# Designing a minibinder for ThiS

The target is the sulfur carrier protein ThiS from Actinomycetes.

Target sequence: MTSSHEITVVLDGETARLAQGITLRETVARHIGRELDPDGTPADGGRLGVAVAVDGAVVPRREWHAHVIAAGSTIDVVTATQGG

Starting binder: SKEEEKEKLIEEIYQLLQELYRNIELLRHNRGENSRIILLEIYAIIEDIKDVIPKLIEVAAEMQ

The two are predicted to dock like this:
């Protein structure tokens, strides 16, 4: 069971504990190890290459900052792989 | 220079288009969950293109 300040989610197929009230932008930033601006673009100005689905529905990059994660959500973070 | 920045952004677009093409081809040979993952990768590439285009528009405006 989570503490009163944590929720439990499934992140890329594994159970994870997140702070209550965390946004999708914050969750993705921690998961991929990169700082993200509020519009979901990387702070370093480089390419992101990431798409995210919550409970099977894609969440556009510009909406991540406003998407508060619900307990029990399934979050899939997919990185576009270059073929080379 | 602004000319160099323009060329770098165009090269990024070419690379993204190559990746997009490759992922569309992979989609033909995959089904079910693999297809879903490939479609999400395609979505990410499209969002990356959407991030590059405004930069190129800004550079073009500055070169006039």
């Amino acid at each position: 069971m989570t503490s009163s300040h944590e929720i439990t989610v499934v992140l890329d197929g594994e159970t994870a504990r997140l702070a209550q009230g965390i946004t999708l932008r914050e969750t993705v930033a921690r998961h991929i190890g990169r700082e993200l601006d509020p519009d979901g673009t990387p702070a370093d100005g480089g390419r992101l290459g990431v798409a995210v689905a919550v409970d099977g529905a894609v969440v556009p990059r510009r909406e991540w900052h406003a998407h508060v994660i619900a307990a029990g959500s399934t979050i899939d973070v997919v990185t576009a792989t270059q073929g080379g | 220079s602004k000319e160099e920045e323009k060329e770098k952004l165009i090269e990024e677009i070419y690379q993204l288009l190559q990746e997009l093409y490759r992922n569309i081809e992979l989609l033909r040979h995959n089904r079910g969950e693999n297809s879903r993952i490939i479609l999400l990768e395609i979505y990410a590439i499209i969002e990356d293109i959407k991030d590059v285009i405004p930069k190129l528009i800004e550079v073009a405006a500055e070169m006039q």

All structures and binding changes here are computed predictions, not measurements.

## Around the target's R47 and R61

With E19I and R22V in place on the binder's first helix, predicted binding is much weaker than for the starting design, our first baseline. Isoleucine keeps E19's contact with target Q82 but cannot form its salt bridge to target R47, and V22 gives up R22's packing against target G83. Binder D48 also loses its bridge to R47. A new hydrogen bond from binder Q15 to that arginine apparently cannot make up for the lost charge pairing.

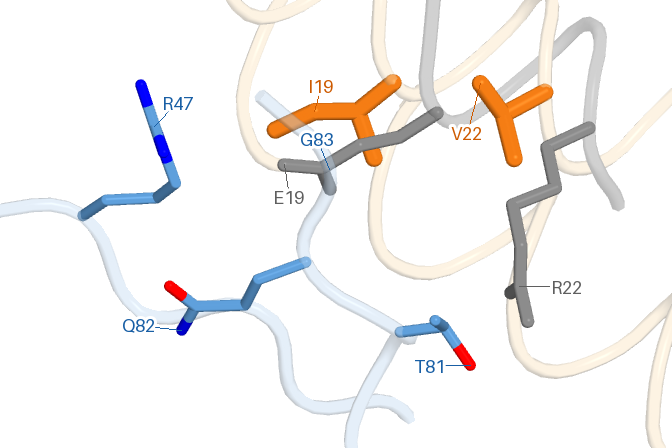
E19I and R22V near target R47, Q82 and G83, with old side chains in gray, new ones in orange and target residues in blue. In every panel, a dashed line is a polar contact in that particular model; a bond that most other predictions lack is treated as absent in the text.

If E19D and Y43N are introduced, binding is expected to weaken sharply. The binder docks differently, with D19 pairing with target R61 instead of R47. On the second helix, the small, polar N43 loses the tyrosine's packing against target A51 and V58. Either replacement could be behind the move.

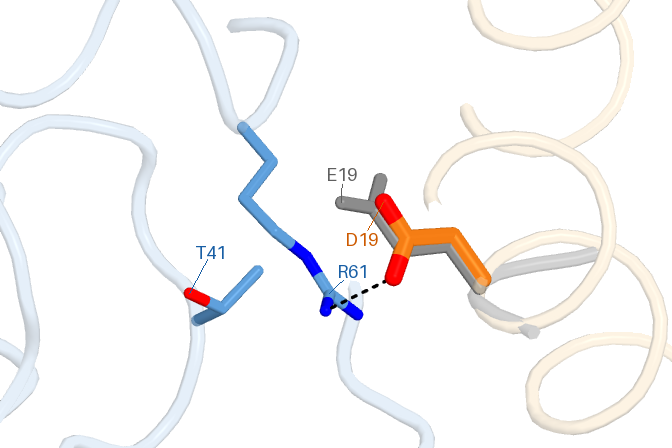
E19D with target T41 and R61, the old binder overlaid on the new pose.

## The second helix across the target's strands

The next variant modifies the second helix through E41Q and K50G, and its predicted affinity rises. E41 lay against target V78 and A80; the neutral glutamine stays on A80 and hydrogen-bonds to the backbone of T79. Glycine removes a positive charge that sat close to target R62, probably easing repulsion, and binder E47 gains contact with target P60. The credit cannot be divided, and both replacements enter the baseline.

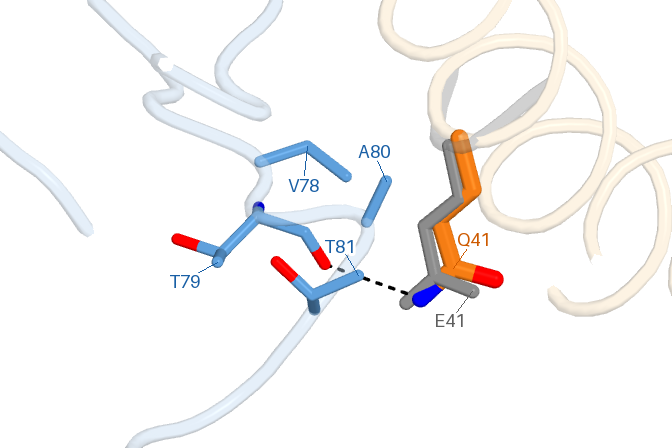
E41Q beside target V78, T79, A80 and T81.

Here L40A, Q41H and D51S, all on the second helix, greatly lower predicted binding. No reliable docking arrangement emerges, so only the old contacts offer clues. L40 covered target V58 and V78, a hydrophobic patch that alanine is probably too small to fill. Q41 bonded to the target's backbone, and D51 formed a salt bridge with target R61 that serine cannot reproduce.

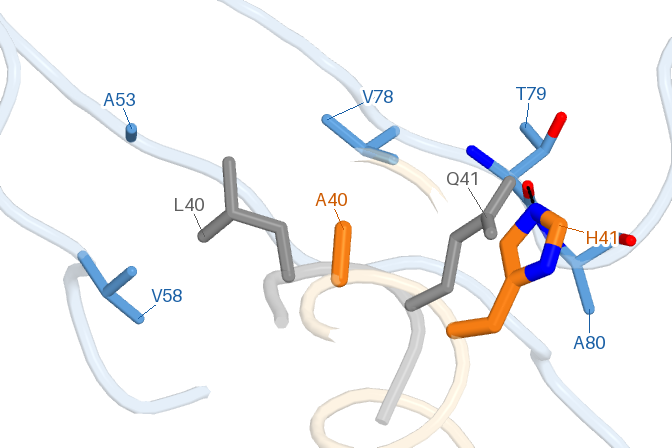
Q41H and L40A with target A53, V58, V78, T79 and A80.

## The center of the interface

With L16F and E47R installed, the design is predicted to be a far inferior binder. Again, its placement is uncertain. L16, on the first helix, rested against target R47. Binder E47, on the second, paired with the charge of target R61 and hydrogen-bonded to its backbone. Putting a positive charge there plausibly turns attraction into repulsion, though the bulkier F16 may contribute.

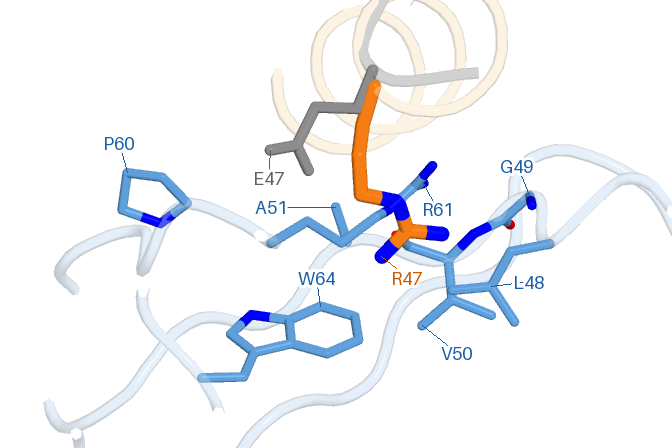
E47R near target V50, P60 and R61, the variant overlaid on the earlier pose.

With E47D and D51E in place, modelled binding is weaker than for the baseline. The shorter D47 keeps a salt bridge to target R61 but loses the backbone hydrogen bonds and the contact with P60. The longer E51 still touches target T41 but no longer bridges to R61. Both charges are preserved, which suggests that reach matters too.

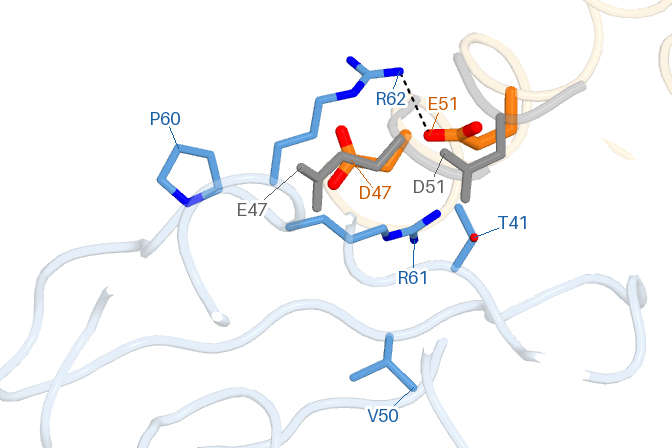
E47D and D51E among target T41, P60, R61 and R62.

If Q41N and A44S are introduced, binding is predicted to fall steeply. The shorter N41 touches target A80 but misses the T79 backbone. A44, on the second helix, fitted against target G49, V50 and A51; serine loses G49 and gains a backbone hydrogen bond with R61. Binder Y43 and E47 also slip off target A51 and P60, respectively, so even a hydroxyl may disturb this tight spot.

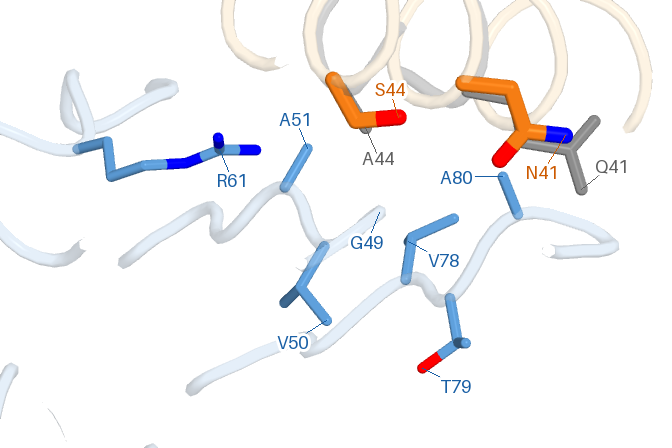
A44S and Q41N with target G49, V50, A51, T79 and A80.

Through K8R and E47Q, the binder's computed affinity drops a long way. Position 8, on the first helix, makes no lasting target contact with either residue. Q47 hydrogen-bonds to the backbone of target V50 and R61, but has no charge for a salt bridge. Binder D48 loses its bridge to R61 too, making the neutralized position 47 the likelier cause.

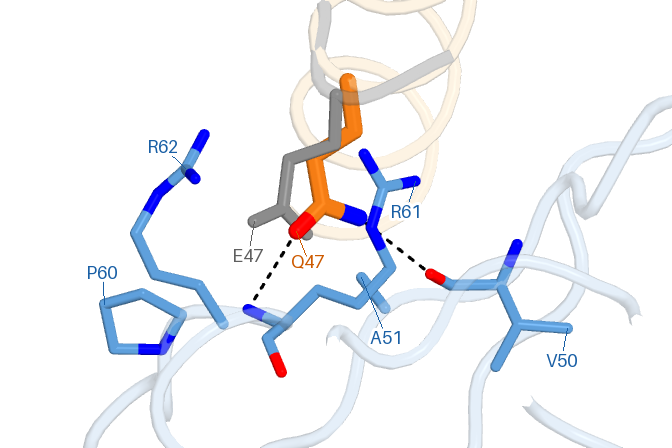
E47Q near target V50, P60 and R61.

## Position 48 and the target's loops

Here R36K, I37V and D48W, on the second helix, lower predicted binding severely. K36 loses the arginine's salt bridge to target D76, and V37 loses a faint contact with V78. D48 had bridged target R47 and R61 and hydrogen-bonded to the G49 backbone. Tryptophan instead spreads over R47, G49 and the loop from A80 to Q82, and the binder shifts. That broad packing seems a poor trade for the charge pairs.

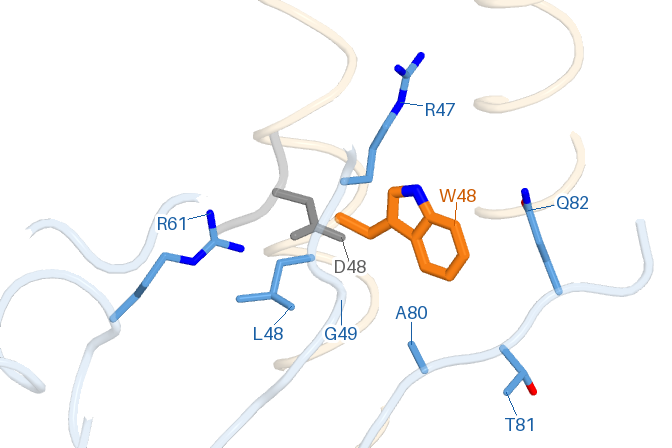
D48W among target R47, G49, R61, A80 and Q82.

With E19N, Q41Y and D48W installed, the model predicts an inferior binder. W48 covers the same loops. N19 trades its predecessor's bridge to target R47 for a hydrogen bond to the T81 backbone, while Y41 packs against target V78 and A80 and bonds to T81 instead of T79. These additions may explain why the drop is milder than in the previous variant, but both acidic partners of target R47 are gone.

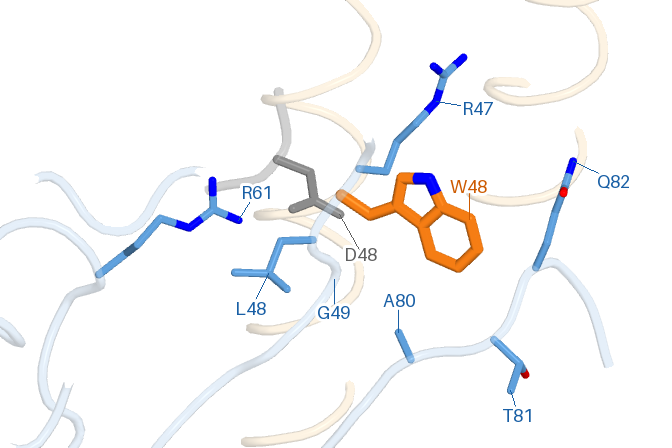
D48W beside target R47, G49, A80, T81 and Q82.

With R36I, E47I and D48T in place, predicted binding is far below the baseline. I36 loses the bridge to target D76. I47 and T48 only graze the target, giving up the salt bridges and backbone hydrogen bonds of the acids they replace. The binder shifts, probably because little now holds it to the target's arginines.

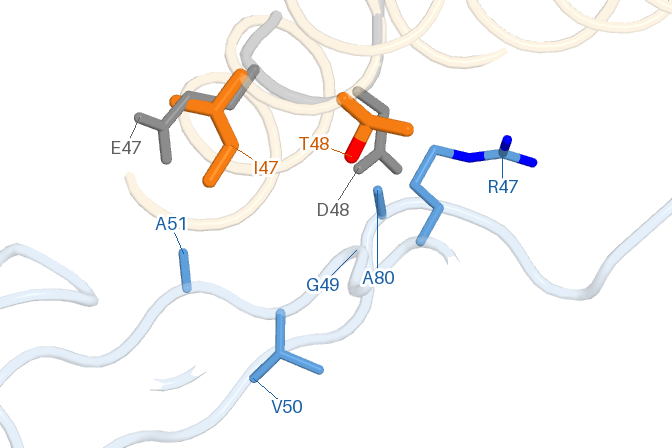
D48T and E47I near target R47, G49, V50 and A51, the old binder overlaid on the new pose.

## Along both helices

If E12Q and Q41R are introduced, binding is expected to stay about the same, and neither is kept. Position 12, on the first helix, has no stable target contact before or after. R41 stays against target A80 without the hydrogen bond to T79. That bond therefore looks dispensable, and may not be what helped when Q41 first arrived.

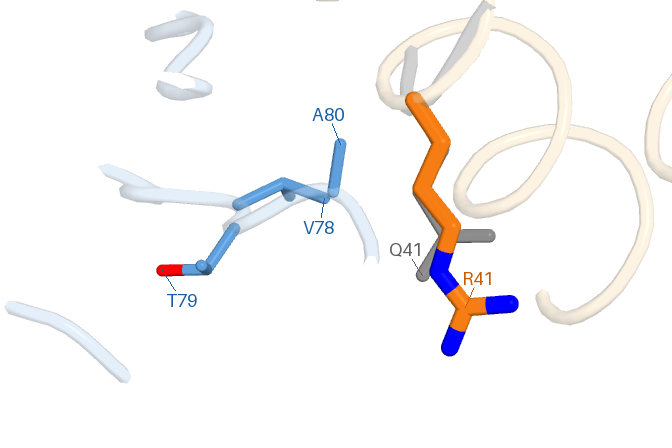
Q41R next to target V78, T79 and A80.

Modified through E12D, R36T and A44F, the binder loses much of its predicted affinity. No dependable pose is found. E12 had no firm contact to lose, whereas R36 paired with target D76. A phenyl ring is probably too large for A44's niche against target G49, V50 and A51, in line with the earlier serine variant, though neither replacement was tested alone.

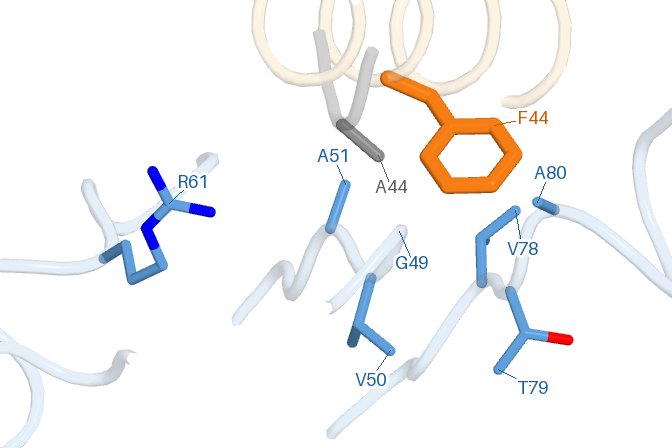
A44F with target G49, V50, A51 and R61.

Here Q15R, N23K and R36Y raise predicted binding. On the first helix, position 15 still has no steady partner, but K23 reaches the backbone of target A80, forming a hydrogen bond that asparagine lacked. Y36 exchanges the salt bridge to target D76 for a hydrogen bond and lays its ring against G56 and D76. Binder I37 also settles onto target V78. K23 and Y36 are both plausible contributors, and all three replacements join the baseline.

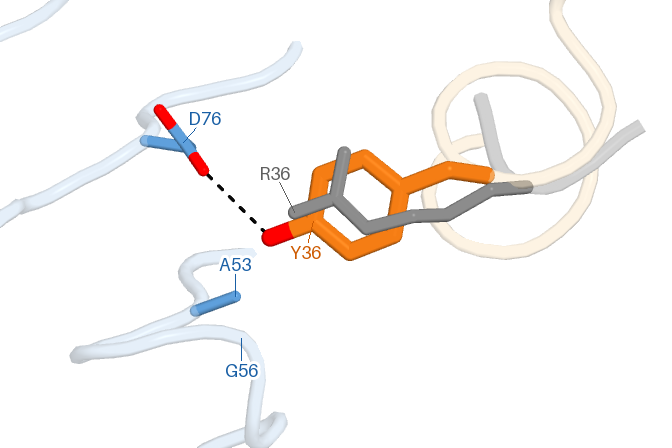
R36Y beside target A53, G56 and D76.

With E12M, Y43W and E47D installed, the variant is predicted to be a poorer binder than this new baseline. M12 loses a glancing contact with target R47, while W43 covers target A51, V58 and P60 just as tyrosine did. D47 keeps its backbone hydrogen bonds with target R61 but loses the salt bridge and the contact with P60. Aspartate again appears too short to do all that glutamate does.

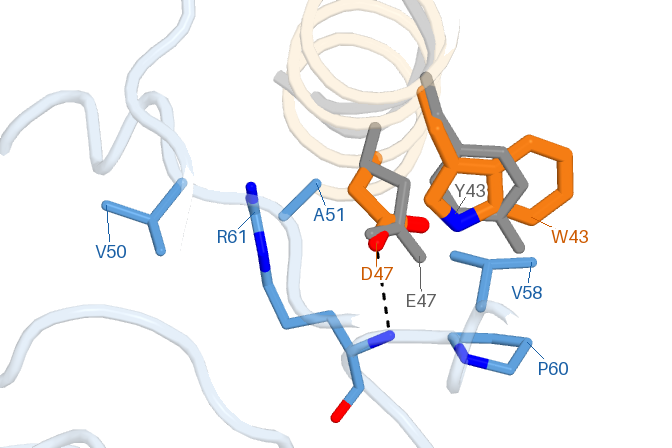
E47D and Y43W near target A51, V58, P60 and R61.

With Q18K on the first helix and E62A on the second, computed binding is about the same as for the baseline. Neither position engages the target before or after, which fits the result, and neither replacement is kept.

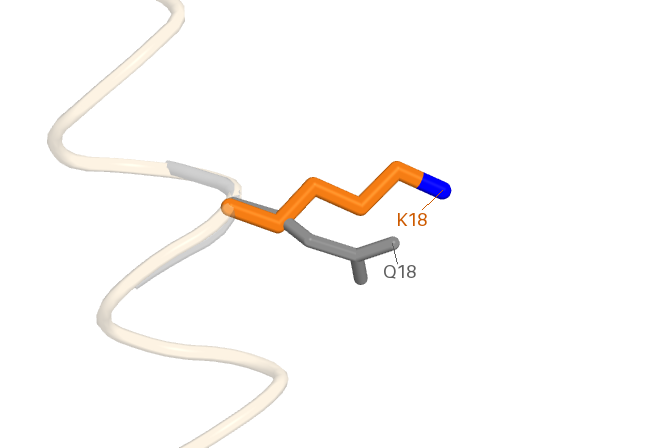
Q18K, with no target residue close enough to be drawn.

## What ThiS wants from a binder

The best design overall carries Q15R, N23K, R36Y, E41Q and K50G. Its interface is modelled with confidence, and it is predicted to bind better than the starting design.

Final binder: SKEEEKEKLIEEIYRLLQELYRKIELLRHNRGENSYIILLQIYAIIEDIGDVIPKLIEVAAEMQ

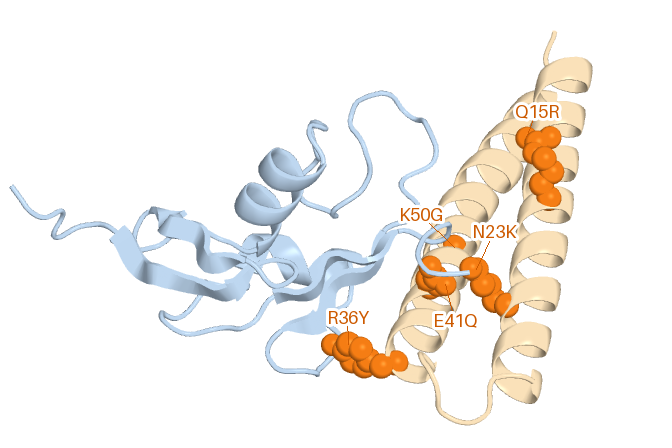
The final complex, with the target in pale blue, the binder in pale orange and side chains that differ from the start as orange spheres.

The predictions favor acids of the proper length facing the target's arginines: binder E19 for R47, E47 and D51 for R61, and D48 for both. Beside them, they favor hydrophobic packing on the target's strands, with leucine at binder position 40, an aromatic ring at 43 and a small alanine at 44.

At the edges, the favored design has Y36 against target D76, K23 reaching the A80 backbone and no positive charge at position 50 near target R62. Position 41 accepts glutamine or arginine.

The predictions argue against neutralizing, reversing or resizing the central acids, crowding position 44, or shrinking positions 40 and 43. Since every variant combined replacements, these preferences are inferences, best supported where they recur, as with glutamate at binder position 47.